How do you grip a protein surface that is both greasy and charged? The site in question, on the plasmid stabilization system protein from Calycomorphotria hydatis, sets leucine, isoleucine and methionine beside lysine and arginine. A binder has to cover the hydrophobic side chains while leaving the charges either paired or in water.

The target sequence is: MGRVRWTSAARQDLVDTLRYLAKENEQAARNFVNRLELKESIYTHQPDMGSFFPGLTDEIRYFVVSGYVVLYVTENDGIAIIRLVHGSRDIASLLS

The starting binder, a nanobody, is: QVQLQESGGGLVQAGGSLRLSCAASRSISEFNPMNWYRQPPGMQRELVATIFSDGDTGYADSVKGRFTISRDRARNTVYLQMNSLKPEDTGVYYCNAAKIYLGLGSKEDYWGQGTQVTVSS

Computed backbone of the complex, before any changes:
């Protein structure tokens, strides 16, 4: 029912994240994908469930997967994931 | 199979508080996520709050800042603390436990029978 769109930046973020996780533990990368897909399915159908990220515009919402922040915006029939970044980073600085 | 039993509903004046409980017949660690839904009179059931196995939570905009989902794994219970209640929060509240089978593209949902919450003005 709902659609998920990944921006090119977000797709690159995902590739980088999976490479990083797989270097140490292939199961960690697999677990990350499973957890991401689970939360993605929830937020795609109920975009309002994500909180607005502090310091960003009130259009950008987020959820967290394994310490990574998944930033998204609501679209007509789902969400667009715009970035995937480690929670220790200065996310507001990255998007400004 | 899991049985889910809600309790804690009732009649409350606007501005009041209620705490809903959802007791599960099996370990709640088997499910991801655990959810609260509500069905207002004459409306479709809507997701209100979710708690994931990693402890992360989500809330519908209409309840953010007023409702808090939590769990007690030792008691196999999920809670919904409802503060600053409004008449529009009136409805039947359902506990939901999900199992998502990602490799199969399928999902199992288990539902309680619901508990009525009525908020008077």
């Amino acid at each position: 029912m709902g659609r998920v769109r990944w921006t090119s930046a977000a797709r690159q973020d995902l590739v980088d994240t999976l490479r990083y996780l797989a270097k140490e533990n292939e199961q960690a990368a697999r677990n990350f994908v499973n957890r991401l897909e689970l939360k993605e399915s929830i937020y795609t159908h109920q975009p309002d469930m994500g909180s607005f990220f502090p310091g960003l515009t009130d259009e950008i919402r987020y959820f967290v997967v394994s310490g990574y922040v998944v930033l998204y915006v609501t679209e007509n029939d789902g969400i667009a994931i715009i970035r995937l970044v480690h929670g220790s980073r200065d996310i507001a600085s990255l998007l400004s | 199979q899991v049985q889910l039993q809600e309790s804690g509903g009732g009649l409350v004046q606007a501005g009041g508080s209620l705490r809903l409980s959802c007791a599960a017949s099996r370990s709640i660690s088997e499910f991801n996520p655990m959810n609260w839904y509500r069905q207002p009179p004459g409306m479709q059931r809507e997701l209100v709050a979710t708690i994931f196995s990693d402890g992360d939570t989500g809330y519908a905009d209409s309840v953010k800042g007023r409702f808090t989902i939590s769990r007690d794994r030792a008691r196999n219970t999920v809670y919904l603390q409802m503060n600053s209640l409004k008449p529009e929060d009136t409805g039947v509240y359902y506990c939901n436990a999900a199992k998502i089978y990602l490799g199969l593209g399928s999902k199992e949902d288990y539902w309680g029978q619901g508990t009525q919450v009525t908020v008077s003005s």

Residues are numbered sequentially along each chain, without an antibody numbering scheme. All structures and binding effects here are computed, and none has been tested in the lab.

At the start, binder F52 in CDR2 lies against target L38, K39, I42 and Y43, while the nearby binder residues D54 and D56 form salt bridges with target K39. CDR1 and CDR3 also reach target L38, and the framework meets the target around Q46 to G50. Each step mutates the parent, meaning the best design so far, and is compared with it.

The first step is N32W, in CDR1, where the asparagine rests against target L38. The result is a large predicted loss, and the parent stays. The variant has no reliable modeled pose, so there are no new contacts to inspect. Tryptophan can pack well against leucine, but there may be too little room for it here.

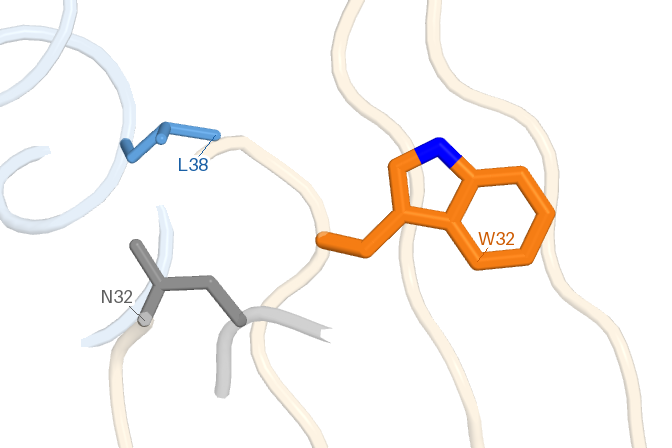
N32W beside target L38, with the old side chain in gray, the new one in orange and target residues in blue. The close-ups each come from a single predicted structure, whose polar contacts are dashed; the discussion ignores those that don't recur across predictions.

Next door, P33W replaces a proline that only grazes target L38 and I42. This is expected to be a much weaker binder and is dropped. Again the model cannot settle on a complex. The bulky ring probably crowds its surroundings, so a light contact need not mean spare space.

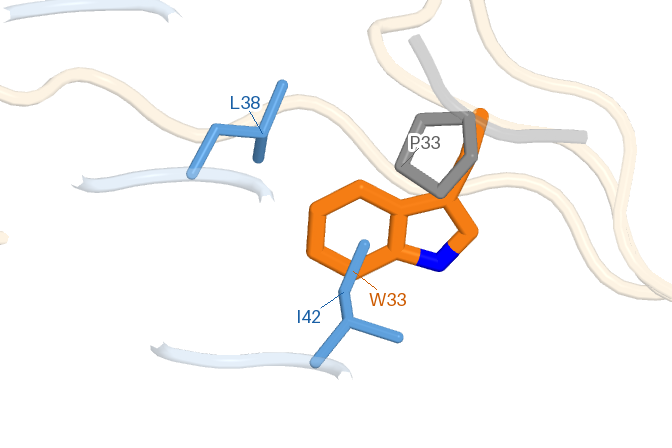
P33W with target L38 and I42.

S53E/L102F changes two loops at once. S53 in CDR2 has no lasting contact with the target, while L102 in CDR3 leans on target N34 and E37. The pair gives a predicted gain and becomes the parent. E53 forms a salt bridge with target R35, F102 adds target L38 to the leucine's contacts, and the backbone of binder L47 picks up a hydrogen bond to target Q46. Both the charge pairing and the wider hydrophobic cover are plausible contributors, but this step cannot separate them.

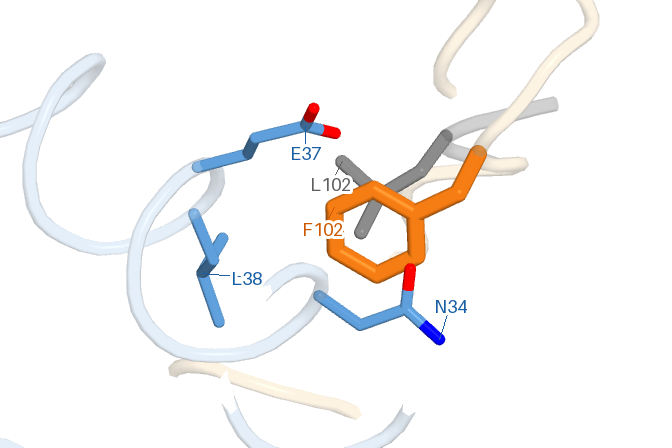
L102F with target N34, E37 and L38.

A98Y puts an aromatic ring at a CDR3 position where alanine makes no consistent target contact. Predicted binding is about the same, so the parent is kept. Y98 reaches target L38, but binder I100 and F102 both lose touch with it. The tyrosine seems to trade one way of covering that leucine for another.

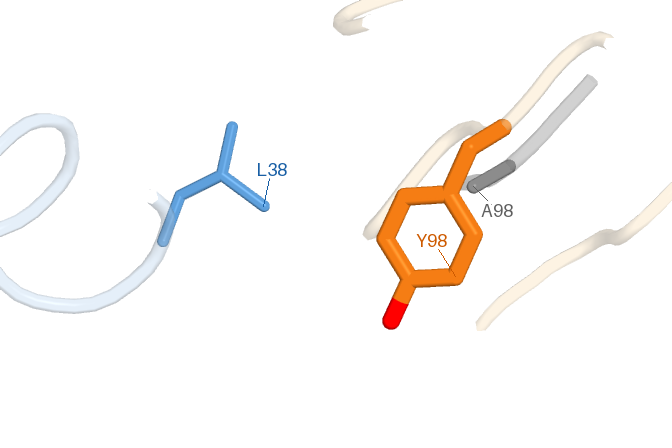
A98Y with target L38.

P33A trims the CDR1 proline, which in the current parent packs against target L38. The mutation is expected to hurt and is discarded. Alanine only brushes L38, binder F102 slips off the same residue, and a backbone hydrogen bond between binder Y59 and target M49 disappears. A methyl group may be too small to hold the local fit.

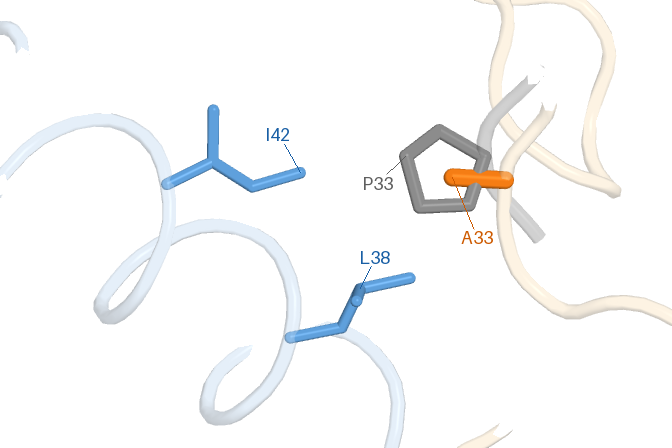
P33A with target L38 and I42.

P33N replaces the same proline, and its contact with target L38, with a polar side chain. This comes out roughly level in predicted binding, and the proline stays. Asparagine lightly touches target L38 and I42, while binder F102 loses target E37 and L38. Proline's rigidity therefore seems dispensable. Taken together, the variants at 33 suggest that a moderate size matters more, although the contacts alone hardly distinguish asparagine from alanine.

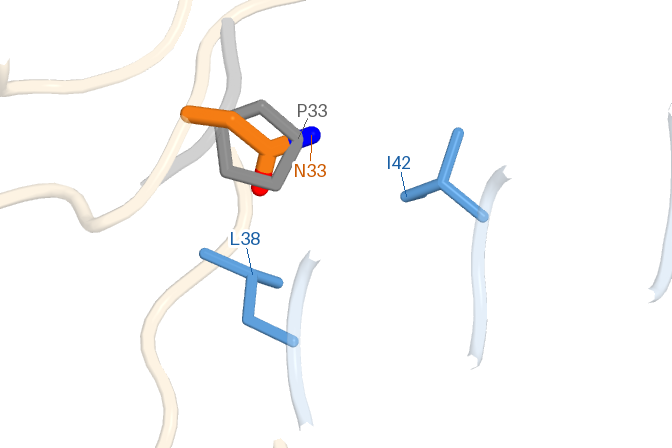
P33N with target L38 and I42.

In G58M/F102Y, the CDR2 glycine is barely within reach of target Y43 and M49, and the phenylalanine sits against target N34, E37 and L38. A large loss is predicted, and neither mutation is kept. No dependable pose emerges. Methionine might not fit where glycine did, or the tyrosine hydroxyl might be badly placed, and the blame cannot be assigned.

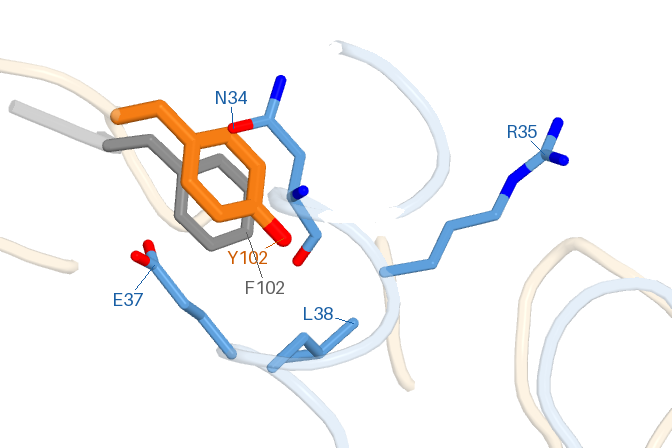
F102Y, with the variant overlaid on the parent's pose, near target N34, R35, E37 and L38.

D54L removes an acid that forms a salt bridge with target K39. Predicted binding changes little, and the parent stands. Leucine lies against target R35, while binder N32 loses target L38 and binder F102 loses target E37 and L38. Arginine has a hydrocarbon stem beneath its charged tip, so packing against it may offset the missing charge pair.

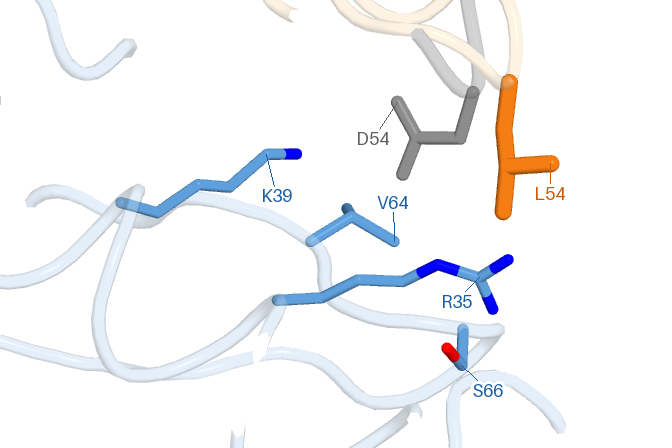
D54L with target R35, K39, V64 and S66.

D54S swaps the same aspartate, the partner of target K39, for a small polar residue. This variant is expected to be a weaker binder and is set aside. Serine scarcely reaches K39, and the bridge from binder E53 to target R35 goes too. Unlike leucine, serine appears to offer nothing in return for the lost charge.

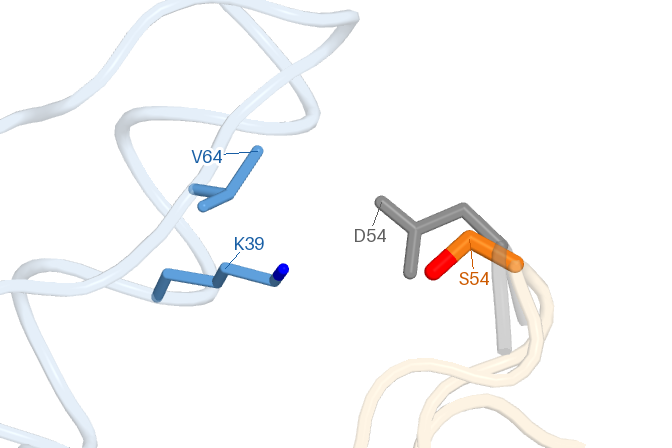
D54S with target K39 and V64.

F52A/D54W alters both the ring that spans target L38, K39, I42 and Y43 and the acid paired with target K39. The predicted loss is large, so the parent is unchanged. The model finds no trustworthy binding pose. Removing such a central ring is an obvious suspect, but tryptophan at 54 could be disruptive in its own right.

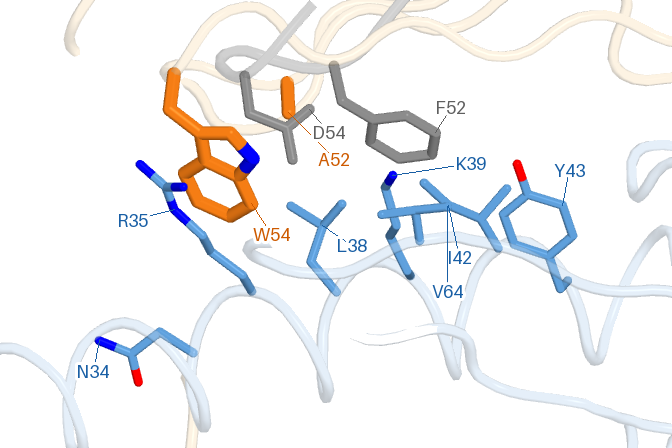
F52A/D54W with nearby target residues, including R35, L38, K39, I42 and Y43.

D56W replaces the other aspartate that bridges to target K39. It is expected to hurt badly and is not carried forward. With no well-defined complex to examine, the cause is uncertain: the mutation both removes a charge partner and adds a great deal of bulk.

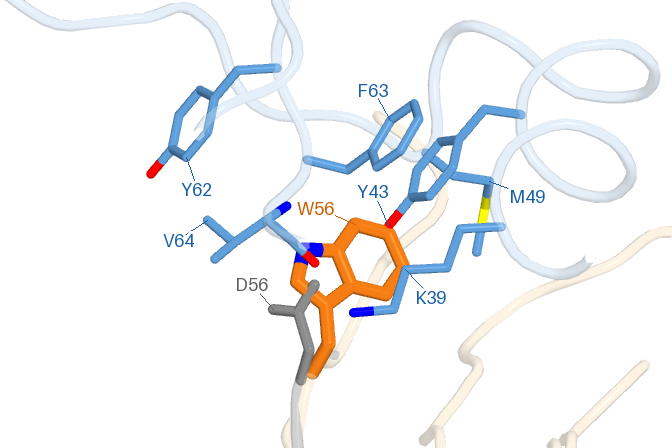
D56W, with the variant overlaid on the parent's pose, near target residues including K39, Y43, M49 and V64.

F102V shrinks the side chain that covers target N34, E37 and L38. The prediction is essentially a tie, and phenylalanine remains. Valine still touches target E37 and L38, though binder L47 loses its hydrogen bond to target Q46 and binder E53 its bridge to target R35. In this parent, a smaller hydrophobic group at 102 seems to be enough.

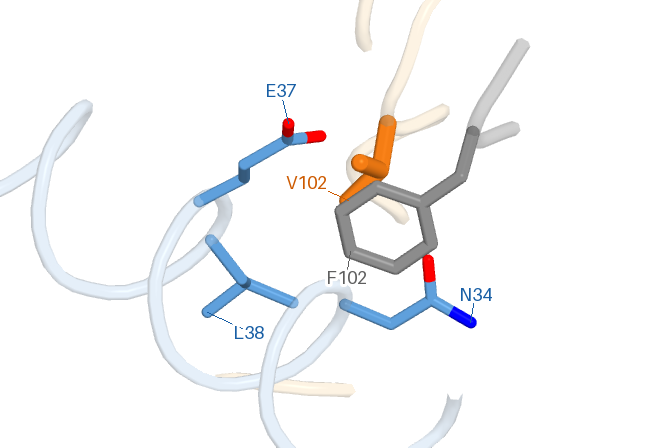
F102V with target N34, E37 and L38.

F52L/G58E changes the ring lying across target L38, K39, I42 and Y43, along with the glycine that skims target Y43 and M49. The outcome is a steep predicted loss, and both are dropped. The variant cannot be placed on the target with confidence. Leucine may cover too little surface, or glutamate may push a charge into a tight, greasy spot. Neither position has been changed alone, so both explanations stay open.

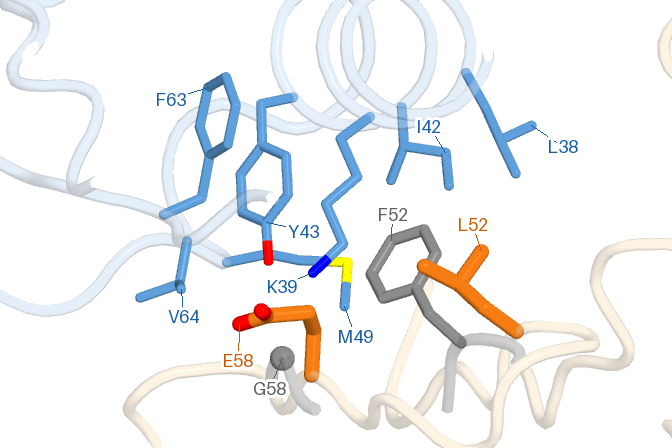
F52L/G58E with nearby target residues, including L38, K39, I42, Y43 and M49.

D54E lengthens the acid paired with target K39 by one methylene. This is expected to be a stronger binder, and it becomes the parent. E54 bridges to both target K39 and R35, packs against R35, and hydrogen bonds to the side chain and backbone of target S66. Binder D56 now touches target V64, while binder E53 gives up target R35 and binder F102 leaves target E37. The extra reach probably lets glutamate combine aspartate's charge pairing with the packing that leucine offered.

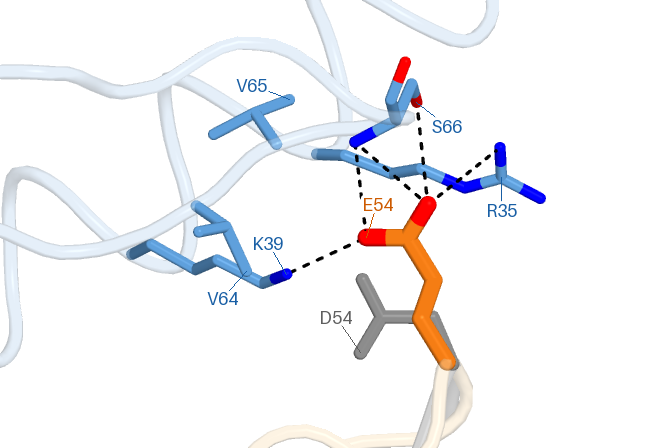
D54E with target R35, K39, V64, V65 and S66.

A98Y/F102V combines mutations that were each about neutral in the previous parent. Here A98 has no stable target contact, and F102 rests on target N34 and L38. Together they give a predicted loss and are not kept. Neither new side chain holds a contact with the target. Binder E53 regains target R35, but binder F52 loses target L38 and binder D56 loses target V64. Thinner cover over L38 may be the cost, and mutations tolerated separately can evidently behave differently when combined in a new background.

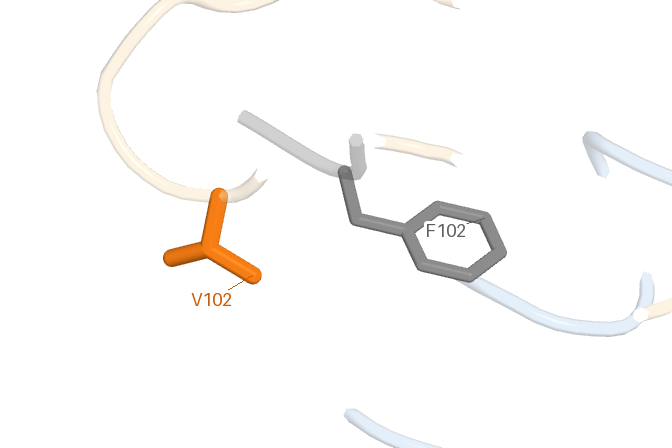
F102V, with the old binder overlaid on the new pose and no target residue near enough to draw.

E53D/I100L shortens an acid that now lacks a steady target partner and reshapes a CDR3 side chain that packs on target L38. The pair is expected to help and is adopted. D53 lies against target R35 and forms a salt bridge with it, L100 keeps the contact with target L38, and binder E54 packs against target S66. The shorter acid may fit beside E54 so that both can engage R35, although leucine could also contribute.

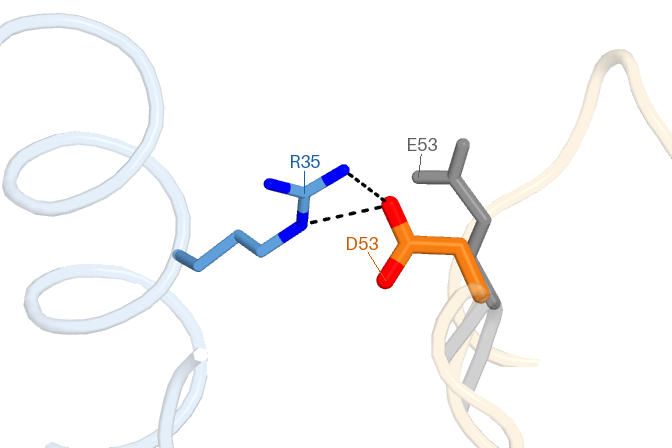
E53D with target R35.

That design is the best overall. It differs from the start by S53D/D54E/I100L/L102F, has a confidently modeled interface, and is expected to be a much stronger binder.

Its sequence is: QVQLQESGGGLVQAGGSLRLSCAASRSISEFNPMNWYRQPPGMQRELVATIFDEGDTGYADSVKGRFTISRDRARNTVYLQMNSLKPEDTGVYYCNAAKLYFGLGSKEDYWGQGTQVTVSS

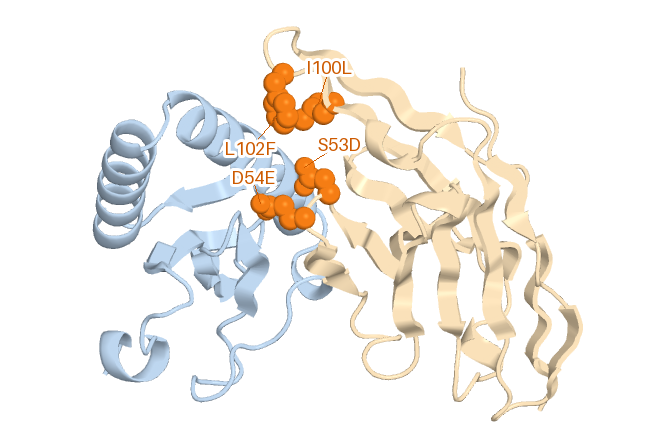
The final complex, with the target in pale blue, the binder in pale orange and side chains that differ from the start as orange spheres.

For this target, the predictions favor a hydrophobic center bordered by well-placed acids. Binder F52 covers target L38, K39, I42 and Y43 and is worth keeping, though it was only replaced alongside other mutations. Binder positions 53, 54 and 56 face target R35 and K39, where the favored set is aspartate, glutamate and aspartate. The clearest single preference is glutamate at 54, which reaches both charges as well as target S66.

Around target L38, the predictions favor modest side chains at binder 32 and 33 and a hydrophobic one at 100. Phenylalanine at 102 ends up against target N34, though valine was tolerated there in an earlier parent. Binder L47, T50, Y59, D61 and K64 hold the edge around target Q46 to G50, and were never varied.

The things to avoid are tryptophan at binder 32, 33 or 56, alanine at 33, serine at 54, and tyrosine at 98 together with valine at 102. Replacing G58 also calls for caution, since both pairs that did so gave large predicted losses.